# Mutating a nanobody against a DUF1150 protein

The target is a DUF1150 domain-containing protein from Alphaproteobacteria.

Target sequence: MYYFSKALDNDRMLCLAPMTDRMLQQSGQEIDDVSGYFLFASRRSDEFASVEIIARATSEDAAFALKELFGME

Starting nanobody, numbered sequentially along the chain: QVQLQESGGGLVQAGGSLRLSCAASGTTGRILAMGWYRQAPGKEREFVATITSGGSTNYADSVKGRFTISRDNAKNTVYLQMNSLKPEDTAVYYCAVLLEVRVLSSSDSLYWGQGTQVTVSS

The two are predicted to dock like this:
Amino acid sequence: MYYFSKALDNDRMLCLAPMTDRMLQQSGQEIDDVSGYFLFASRRSDEFASVEIIARATSEDAAFALKELFGME
Amino acid sequence: QVQLQESGGGLVQAGGSLRLSCAASGTTGRILAMGWYRQAPGKEREFVATITSGGSTNYADSVKGRFTISRDNAKNTVYLQMNSLKPEDTAVYYCAVLLEVRVLSSSDSLYWGQGTQVTVSS
Repeated sequence: MYYFSKALDNDRMLCLAPMTDRMLQQSGQEIDDVSGYFLFASRRSDEFASVEIIARATSEDAAFALKELFGME
Repeated sequence: QVQLQESGGGLVQAGGSLRLSCAASGTTGRILAMGWYRQAPGKEREFVATITSGGSTNYADSVKGRFTISRDNAKNTVYLQMNSLKPEDTAVYYCAVLLEVRVLSSSDSLYWGQGTQVTVSS
């Protein structure tokens, strides 16, 4: 599964990707299982300066369904 | 335990209408989006429609103008109004619900119903 993204508004992107150490650190959220794919919001102007992790998919099939649900590319 | 209960499927003649419902219970967080997918025998699952918590909707091209998704926030229920049904709409329809990740968990945020059969005869 590859990265997908979509503009949320002028300031933010909605992204779907595997977790990275940087994403986890920048979110400040406690995520017990970092495997799989994560839907997250981040700021366009401040790449990974503010990451909000929103949802998780444990498989490529689940990730593709999330991609479809939000119309991501 | 999150549970999704679909209803409203059945047999209908081409040109007819059906209204599907999906009620979500046992949710442990905020519902971010609800949607419908379908799968016909021998085919891959197909996206049908989605509605977000903010009220934004999106539809597959094959159903635009014929299907309408809506929701009742008080009941955590999503509806799919299906008009002008065609034999190619025959499939098992699955409700999907996306919950916000809130708790340390090894499971998906996207939950699926067991499906309801829609059969459109010519």

All structures and effects described here are computed, not measured in an experiment.

## CDR3 and CDR1

Step 1. In the nanobody's CDR3, Asp108 hydrogen-bonds to target Thr58, and Leu110 rests on target Leu66. What does D108R+L110I do?

Result: Predicted affinity decreases sharply, and the starting design stays. No reliable binding pose emerges, so contacts cannot explain the loss, and neither mutation can be singled out.

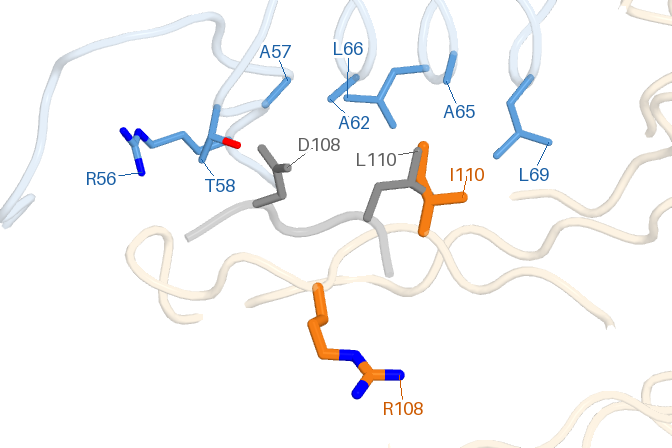
D108R+L110I near target Thr58 and Leu66, with old side chains gray, new ones orange and target residues blue. Each close-up shows one of several predicted models, with close polar atoms joined by dashes; some don't hold up in repeat predictions, and the text doesn't count them.

Step 2. CDR3's Ser109 lies against target Ala55 and Arg56, hydrogen-bonding to the Arg56 backbone through both its backbone and its side chain. How does S109N fare?

Result: Predicted affinity is about the same, and the mutation is not kept. Asn109 touches Ala55 and bonds to the target backbone at Ile54 and Arg56, so another small polar residue can apparently do this job.

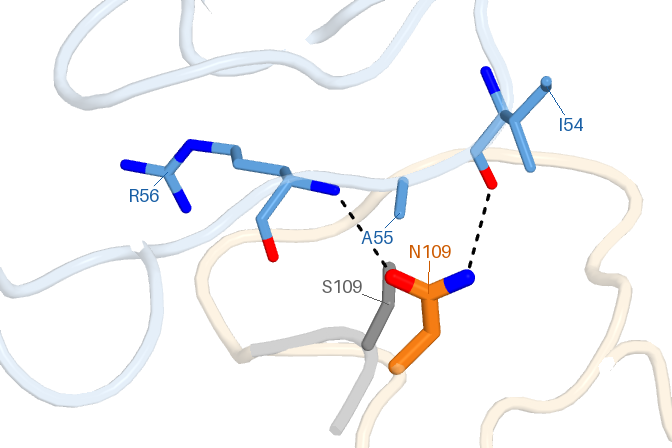
S109N beside target Ile54, Ala55 and Arg56.

Step 3. Gly35 in CDR1 only grazes target Leu69. What follows from G35K?

Result: The variant is a far poorer predicted binder and cannot be placed on the target with confidence. A long, charged side chain may fit badly beside the hydrophobic Leu69.

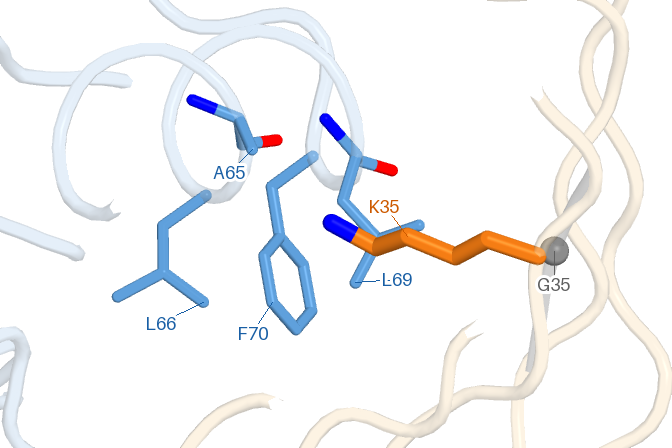
G35K laid onto the earlier design's pose, near target Ala65, Leu66, Leu69 and Phe70.

Step 4. In CDR3, Val103 has no lasting target contact, and Ser107 brushes target Arg56 and Thr58. What is the effect of V103P+S107Q?

Result: Predicted affinity increases greatly, making this the best design so far. Pro103 skims target Glu30, Gln107 keeps the same light contacts, and nanobody Arg102 gains a salt bridge to target Glu52. Proline may favor a useful loop shape, but neither mutation is tested alone.

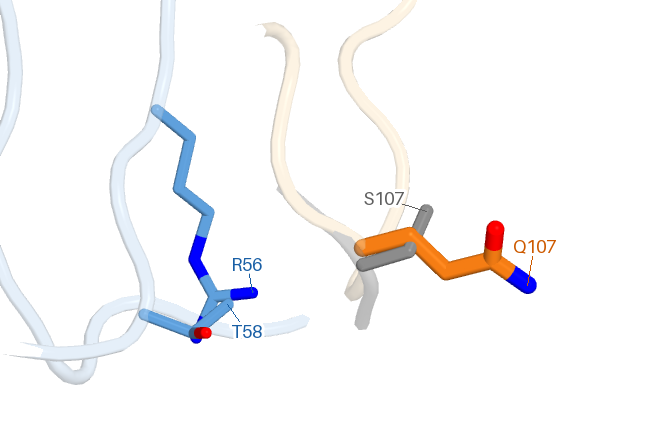
S107Q beside target Arg56 and Thr58.

## CDR3 along the target's strand

Step 5. CDR3's Val101 initially lies along target residues Ile53 to Ala55, but has no stable contact in the best design so far. What does V101F do?

Result: The mutation is expected to enhance affinity and is carried forward. Phe101 contacts target Ile31, Phe38 and the strand from Ile53 to Arg56, and its backbone bonds to that of Ile54. The ring probably fills this largely hydrophobic patch better than valine can. Nanobody Pro103 and Ser106 gain hydrogen bonds to target Asp32 and Asp33, respectively, while the Arg102 salt bridge disappears, as does a like-charge pairing of nanobody Glu100 with target Glu52.

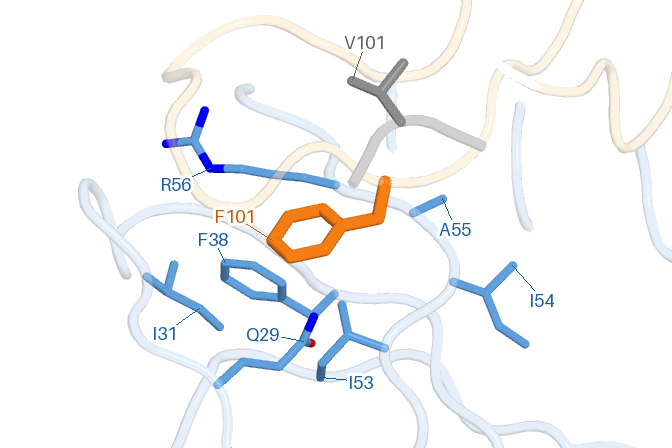
V101F among target Ile31, Phe38 and Ile53 to Arg56.

Step 6. Phe101 now covers that patch, and CDR3's Leu104 leans on target Asp32. What happens with F101L+L104G?

Result: The predicted effect is strongly negative. Leu101 keeps only the Phe38 contact and the backbone bond, Gly104 hardly reaches the target, and the bonds to Asp32 and Asp33 go. Lost packing at either position could be responsible.

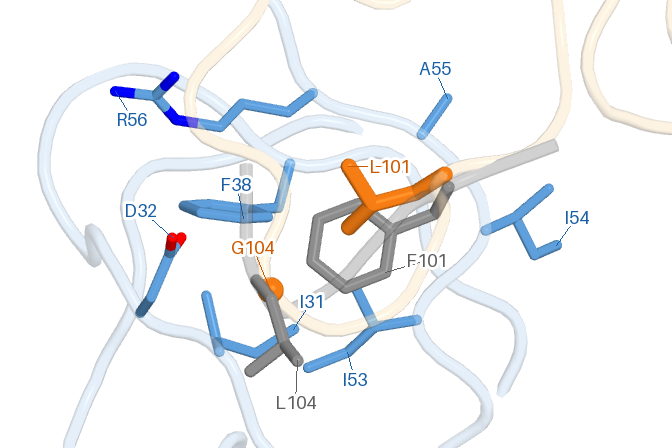
F101L+L104G near target Ile31, Asp32, Phe38 and Ile54.

Step 7. Phe101 and Ser109 both hold the target's strand, bonding to Ile54 and Arg56, respectively. How does F101W+S109R compare?

Result: The pair is predicted to weaken binding greatly. Trp101 covers the same patch but lacks the backbone bond, and Arg109 makes no consistent contact. Either larger residue may disturb the pairing with the strand.

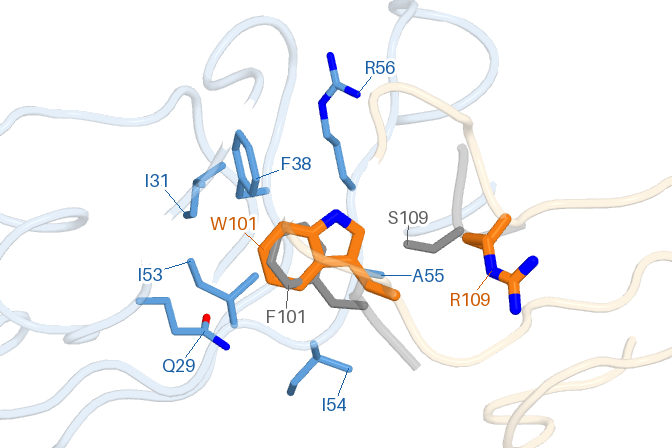
F101W+S109R near target Phe38, Ile54, Ala55 and Arg56.

## The target's helix and neighboring strand

Step 8. Thr50 in CDR2 touches Leu69 in the target's helix and hydrogen-bonds to its backbone. What does T50I change?

Result: Predicted affinity decreases. Ile50 still touches Leu69 but has no hydroxyl for the hydrogen bond, which is the likely cost. Framework Tyr37 also loses contact with target Glu68.

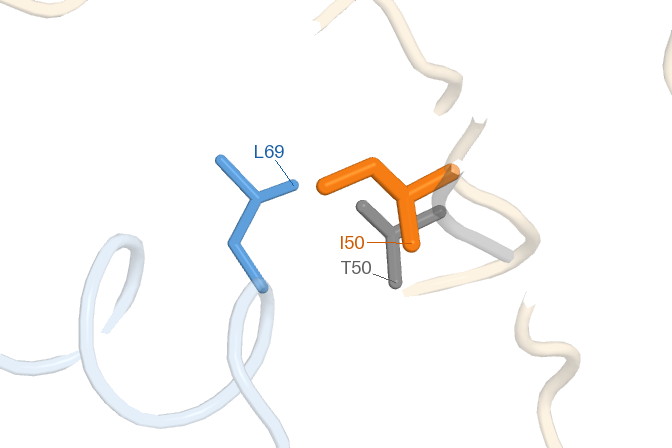
T50I beside target Leu69.

Step 9. The side chain of Ser109 meets target Ala55 and bonds to the Arg56 backbone. What comes of S109G?

Result: This is a much poorer predicted binder. Gly109 retains only the backbone-to-backbone bond with Arg56. Together with the earlier tolerance of asparagine, this suggests that the side chain's packing and hydrogen bonding matter.

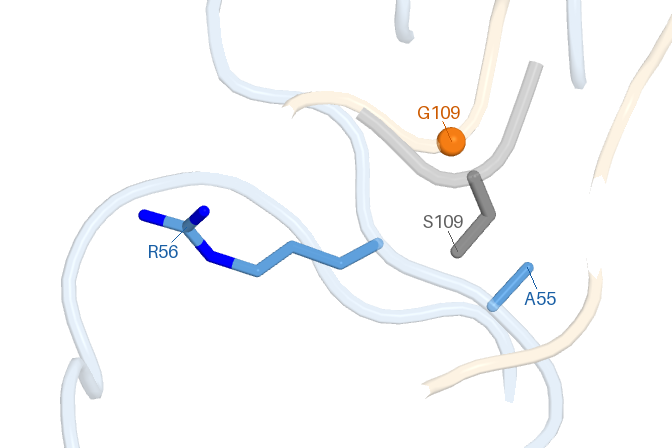
S109G beside target Ala55 and Arg56.

Step 10. Phe101 sits in the hydrophobic patch, while Gln107 lightly touches target Arg56 and Thr58. What about F101S+Q107L?

Result: The pair is expected to reduce affinity substantially. Ser101 keeps the backbone bond but none of the packing, and the returning Arg102 salt bridge does not compensate. Leu107 touches as lightly as glutamine, so the missing ring is the likelier cause, though it is not isolated here.

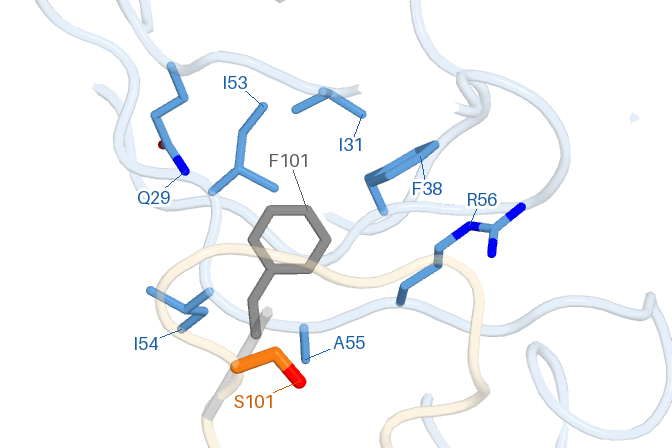
F101S among target Ile31, Phe38 and Ile53 to Arg56.

Step 11. Gly35 just reaches target Leu69, and Leu110 lies against target Ala65 and Leu66. How does G35F+L110Y fare?

Result: Predicted affinity decreases steeply. Both rings contact the helix, but the pose shifts, and nanobody Tyr37 loses its hydrogen bond to Ala65 and its packing against Ala65 and Glu68. The added bulk seems to push the framework away.

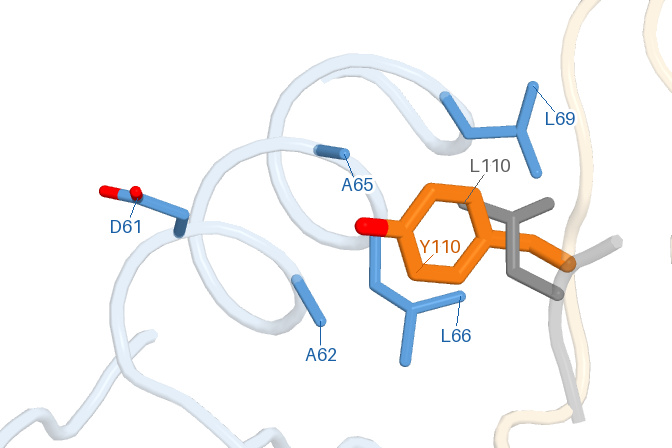
L110Y near target Ala62, Ala65, Leu66 and Leu69.

## Across the target's loop, strand and helix

Step 12. Leu104 rests against Asp32 in a target loop. What does L104F do?

Result: Predicted affinity is essentially unchanged, and leucine stays. Phe104 touches the same residue, suggesting that this acidic loop offers a ring little extra.

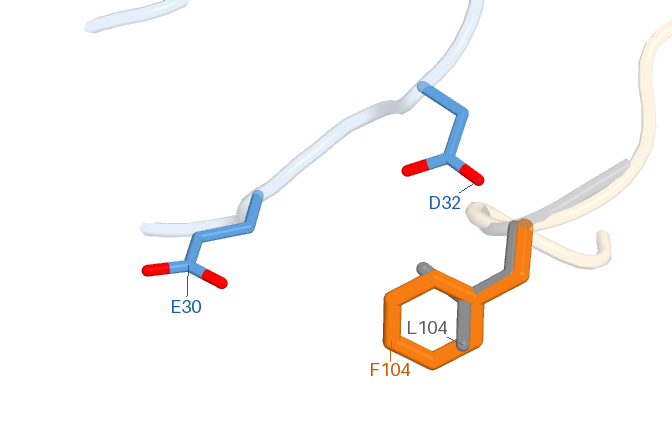
L104F beside target Glu30 and Asp32.

Step 13. Ser109 touches target Ala55 and pairs with the backbone of target Arg56. What is the effect of S109P?

Result: The predicted effect is severely negative, with no dependable pose. Proline lacks both a backbone NH and a hydroxyl, so it probably cannot bond to the strand as serine does.

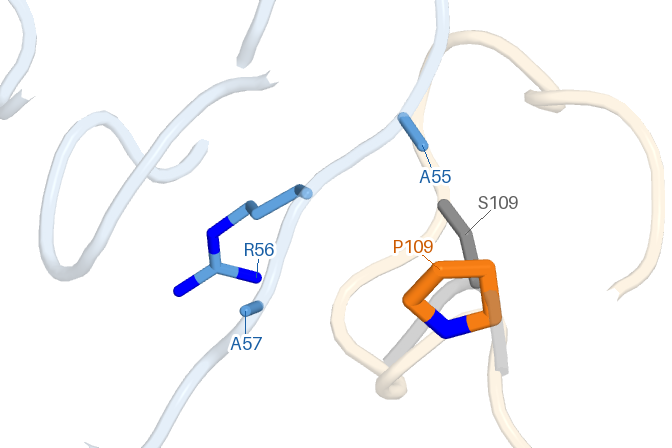
S109P near target Ala55, Arg56 and Ala57.

Step 14. Gly35 and Leu110 face the target's helix, the first grazing Leu69 and the second contacting Ala65 and Leu66. How does G35I+L110F compare?

Result: These mutations are predicted to weaken binding markedly. Ile35 meets Leu69 and Phe110 adds target Ala62, but framework Tyr37 and Phe47 lose target Glu68, and Tyr37 also loses Leu69. As in step 11, bulk at one or both positions appears to displace existing contacts.

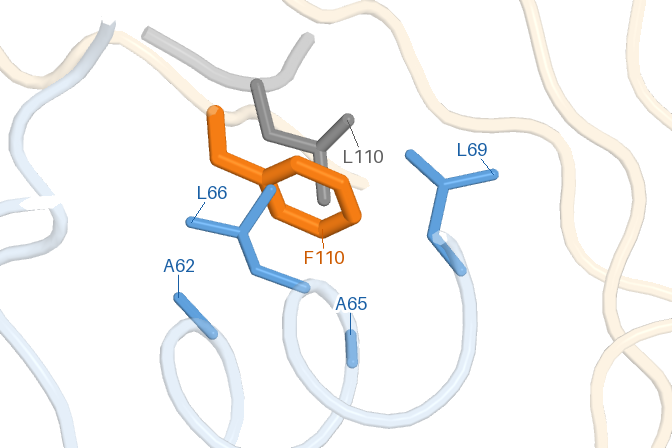
L110F near target Ala62, Ala65, Leu66 and Leu69.

Step 15. Phe101 spans target Ile31, Phe38 and Ile53 to Arg56. What does F101L do alone?

Result: A large decrease in predicted affinity follows. Leu101 keeps the backbone bond to Ile54 but loses the packing. Nanobody Pro103 loses its bond to target Asp32, and framework Arg45 its salt bridge to target Asp61. Hydrophobicity alone seems insufficient without the broad ring.

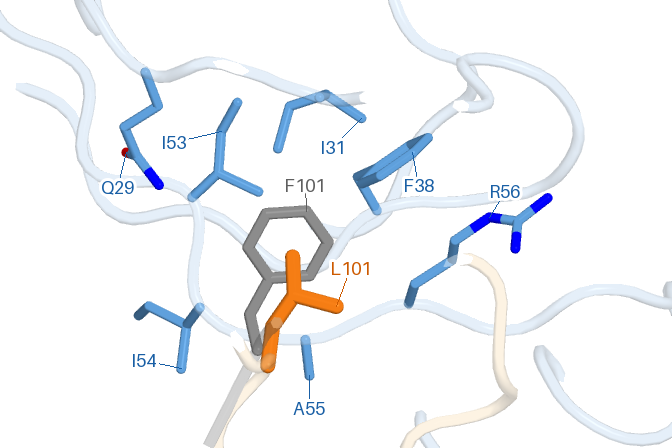
F101L among target Ile31, Phe38 and Ile53 to Arg56.

Step 16. Asp108 bonds to target Thr58, and Ser109 to target Arg56. What happens with D108N+S109Y?

Result: The variant is a far poorer predicted binder, and its pose is too uncertain to interpret. Tyrosine may crowd the strand, or the lost charge may matter, but the pair cannot separate these possibilities.

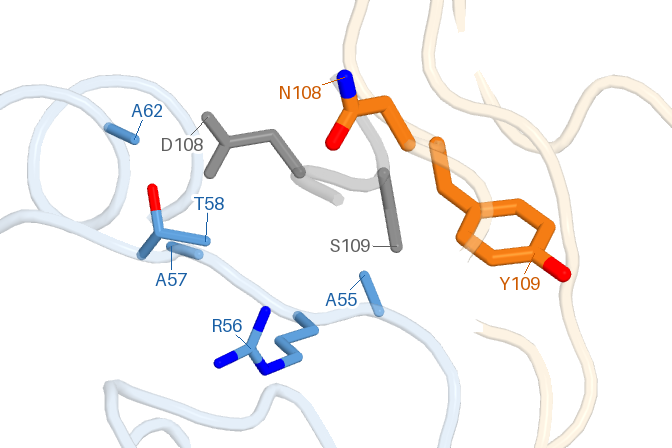
D108N+S109Y laid onto the earlier design's pose, near target Ala55 to Thr58 and Ala62.

Step 17. Leu104 touches target Asp32, whose backbone bonds to nanobody Pro103. What follows from L104P?

Result: The mutation is expected to reduce affinity. Pro104 contacts target Glu30 and takes over the Asp32 bond from Pro103, while nanobody Ser106 switches from the side chain of target Asp33 to its backbone. Adjacent prolines may impose a less favorable loop shape.

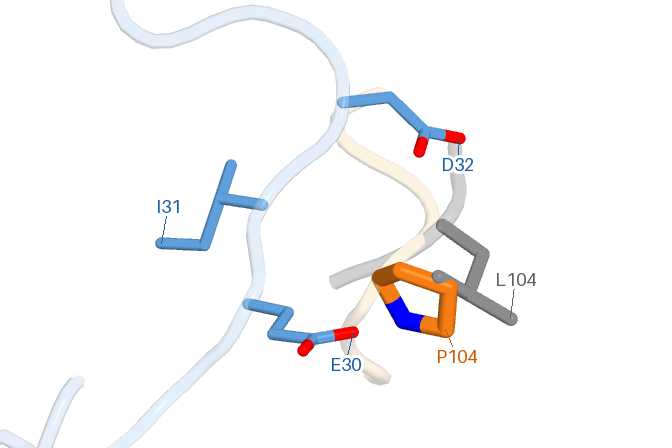
L104P beside target Glu30, Ile31 and Asp32.

## The whole interface

The best design overall carries V101F+V103P+S107Q, from steps 4 and 5. It is a far better predicted binder than the start, and its interface is modelled with confidence.

Final sequence: QVQLQESGGGLVQAGGSLRLSCAASGTTGRILAMGWYRQAPGKEREFVATITSGGSTNYADSVKGRFTISRDNAKNTVYLQMNSLKPEDTAVYYCAVLLEFRPLSSQDSLYWGQGTQVTVSS

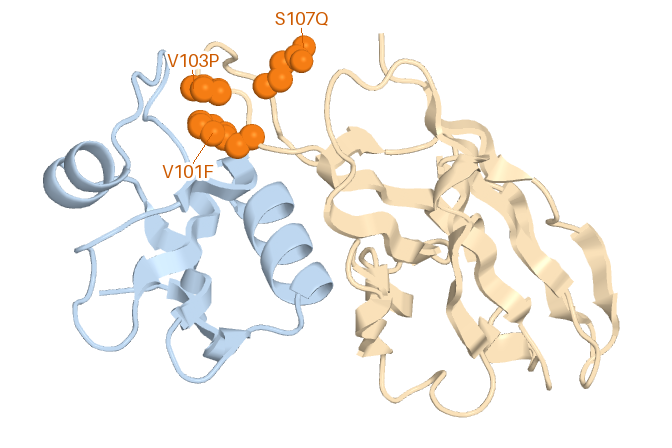
The final complex, with the target pale blue, the nanobody pale orange and the V101F, V103P and S107Q side chains as orange spheres.

Along the target's strand, the predictions favor phenylalanine at nanobody position 101 to cover the hydrophobic patch, and a small hydrogen-bonding side chain at 109, serine or possibly asparagine. They favor Pro103 and Gln107 as a pair, and accept leucine or phenylalanine at 104. Asp108 bonds to target Thr58 and seems worth keeping, though it is never changed alone.

Against the target's helix, they favor the hydroxyl of nanobody Thr50, along with Gly35 and Leu110, which appear to leave framework Tyr37 and Phe47 room to make contact. They argue against smaller residues at 101, glycine or proline at 109, proline at 104, isoleucine at 50, lysine at 35, and enlarging 35 and 110 together.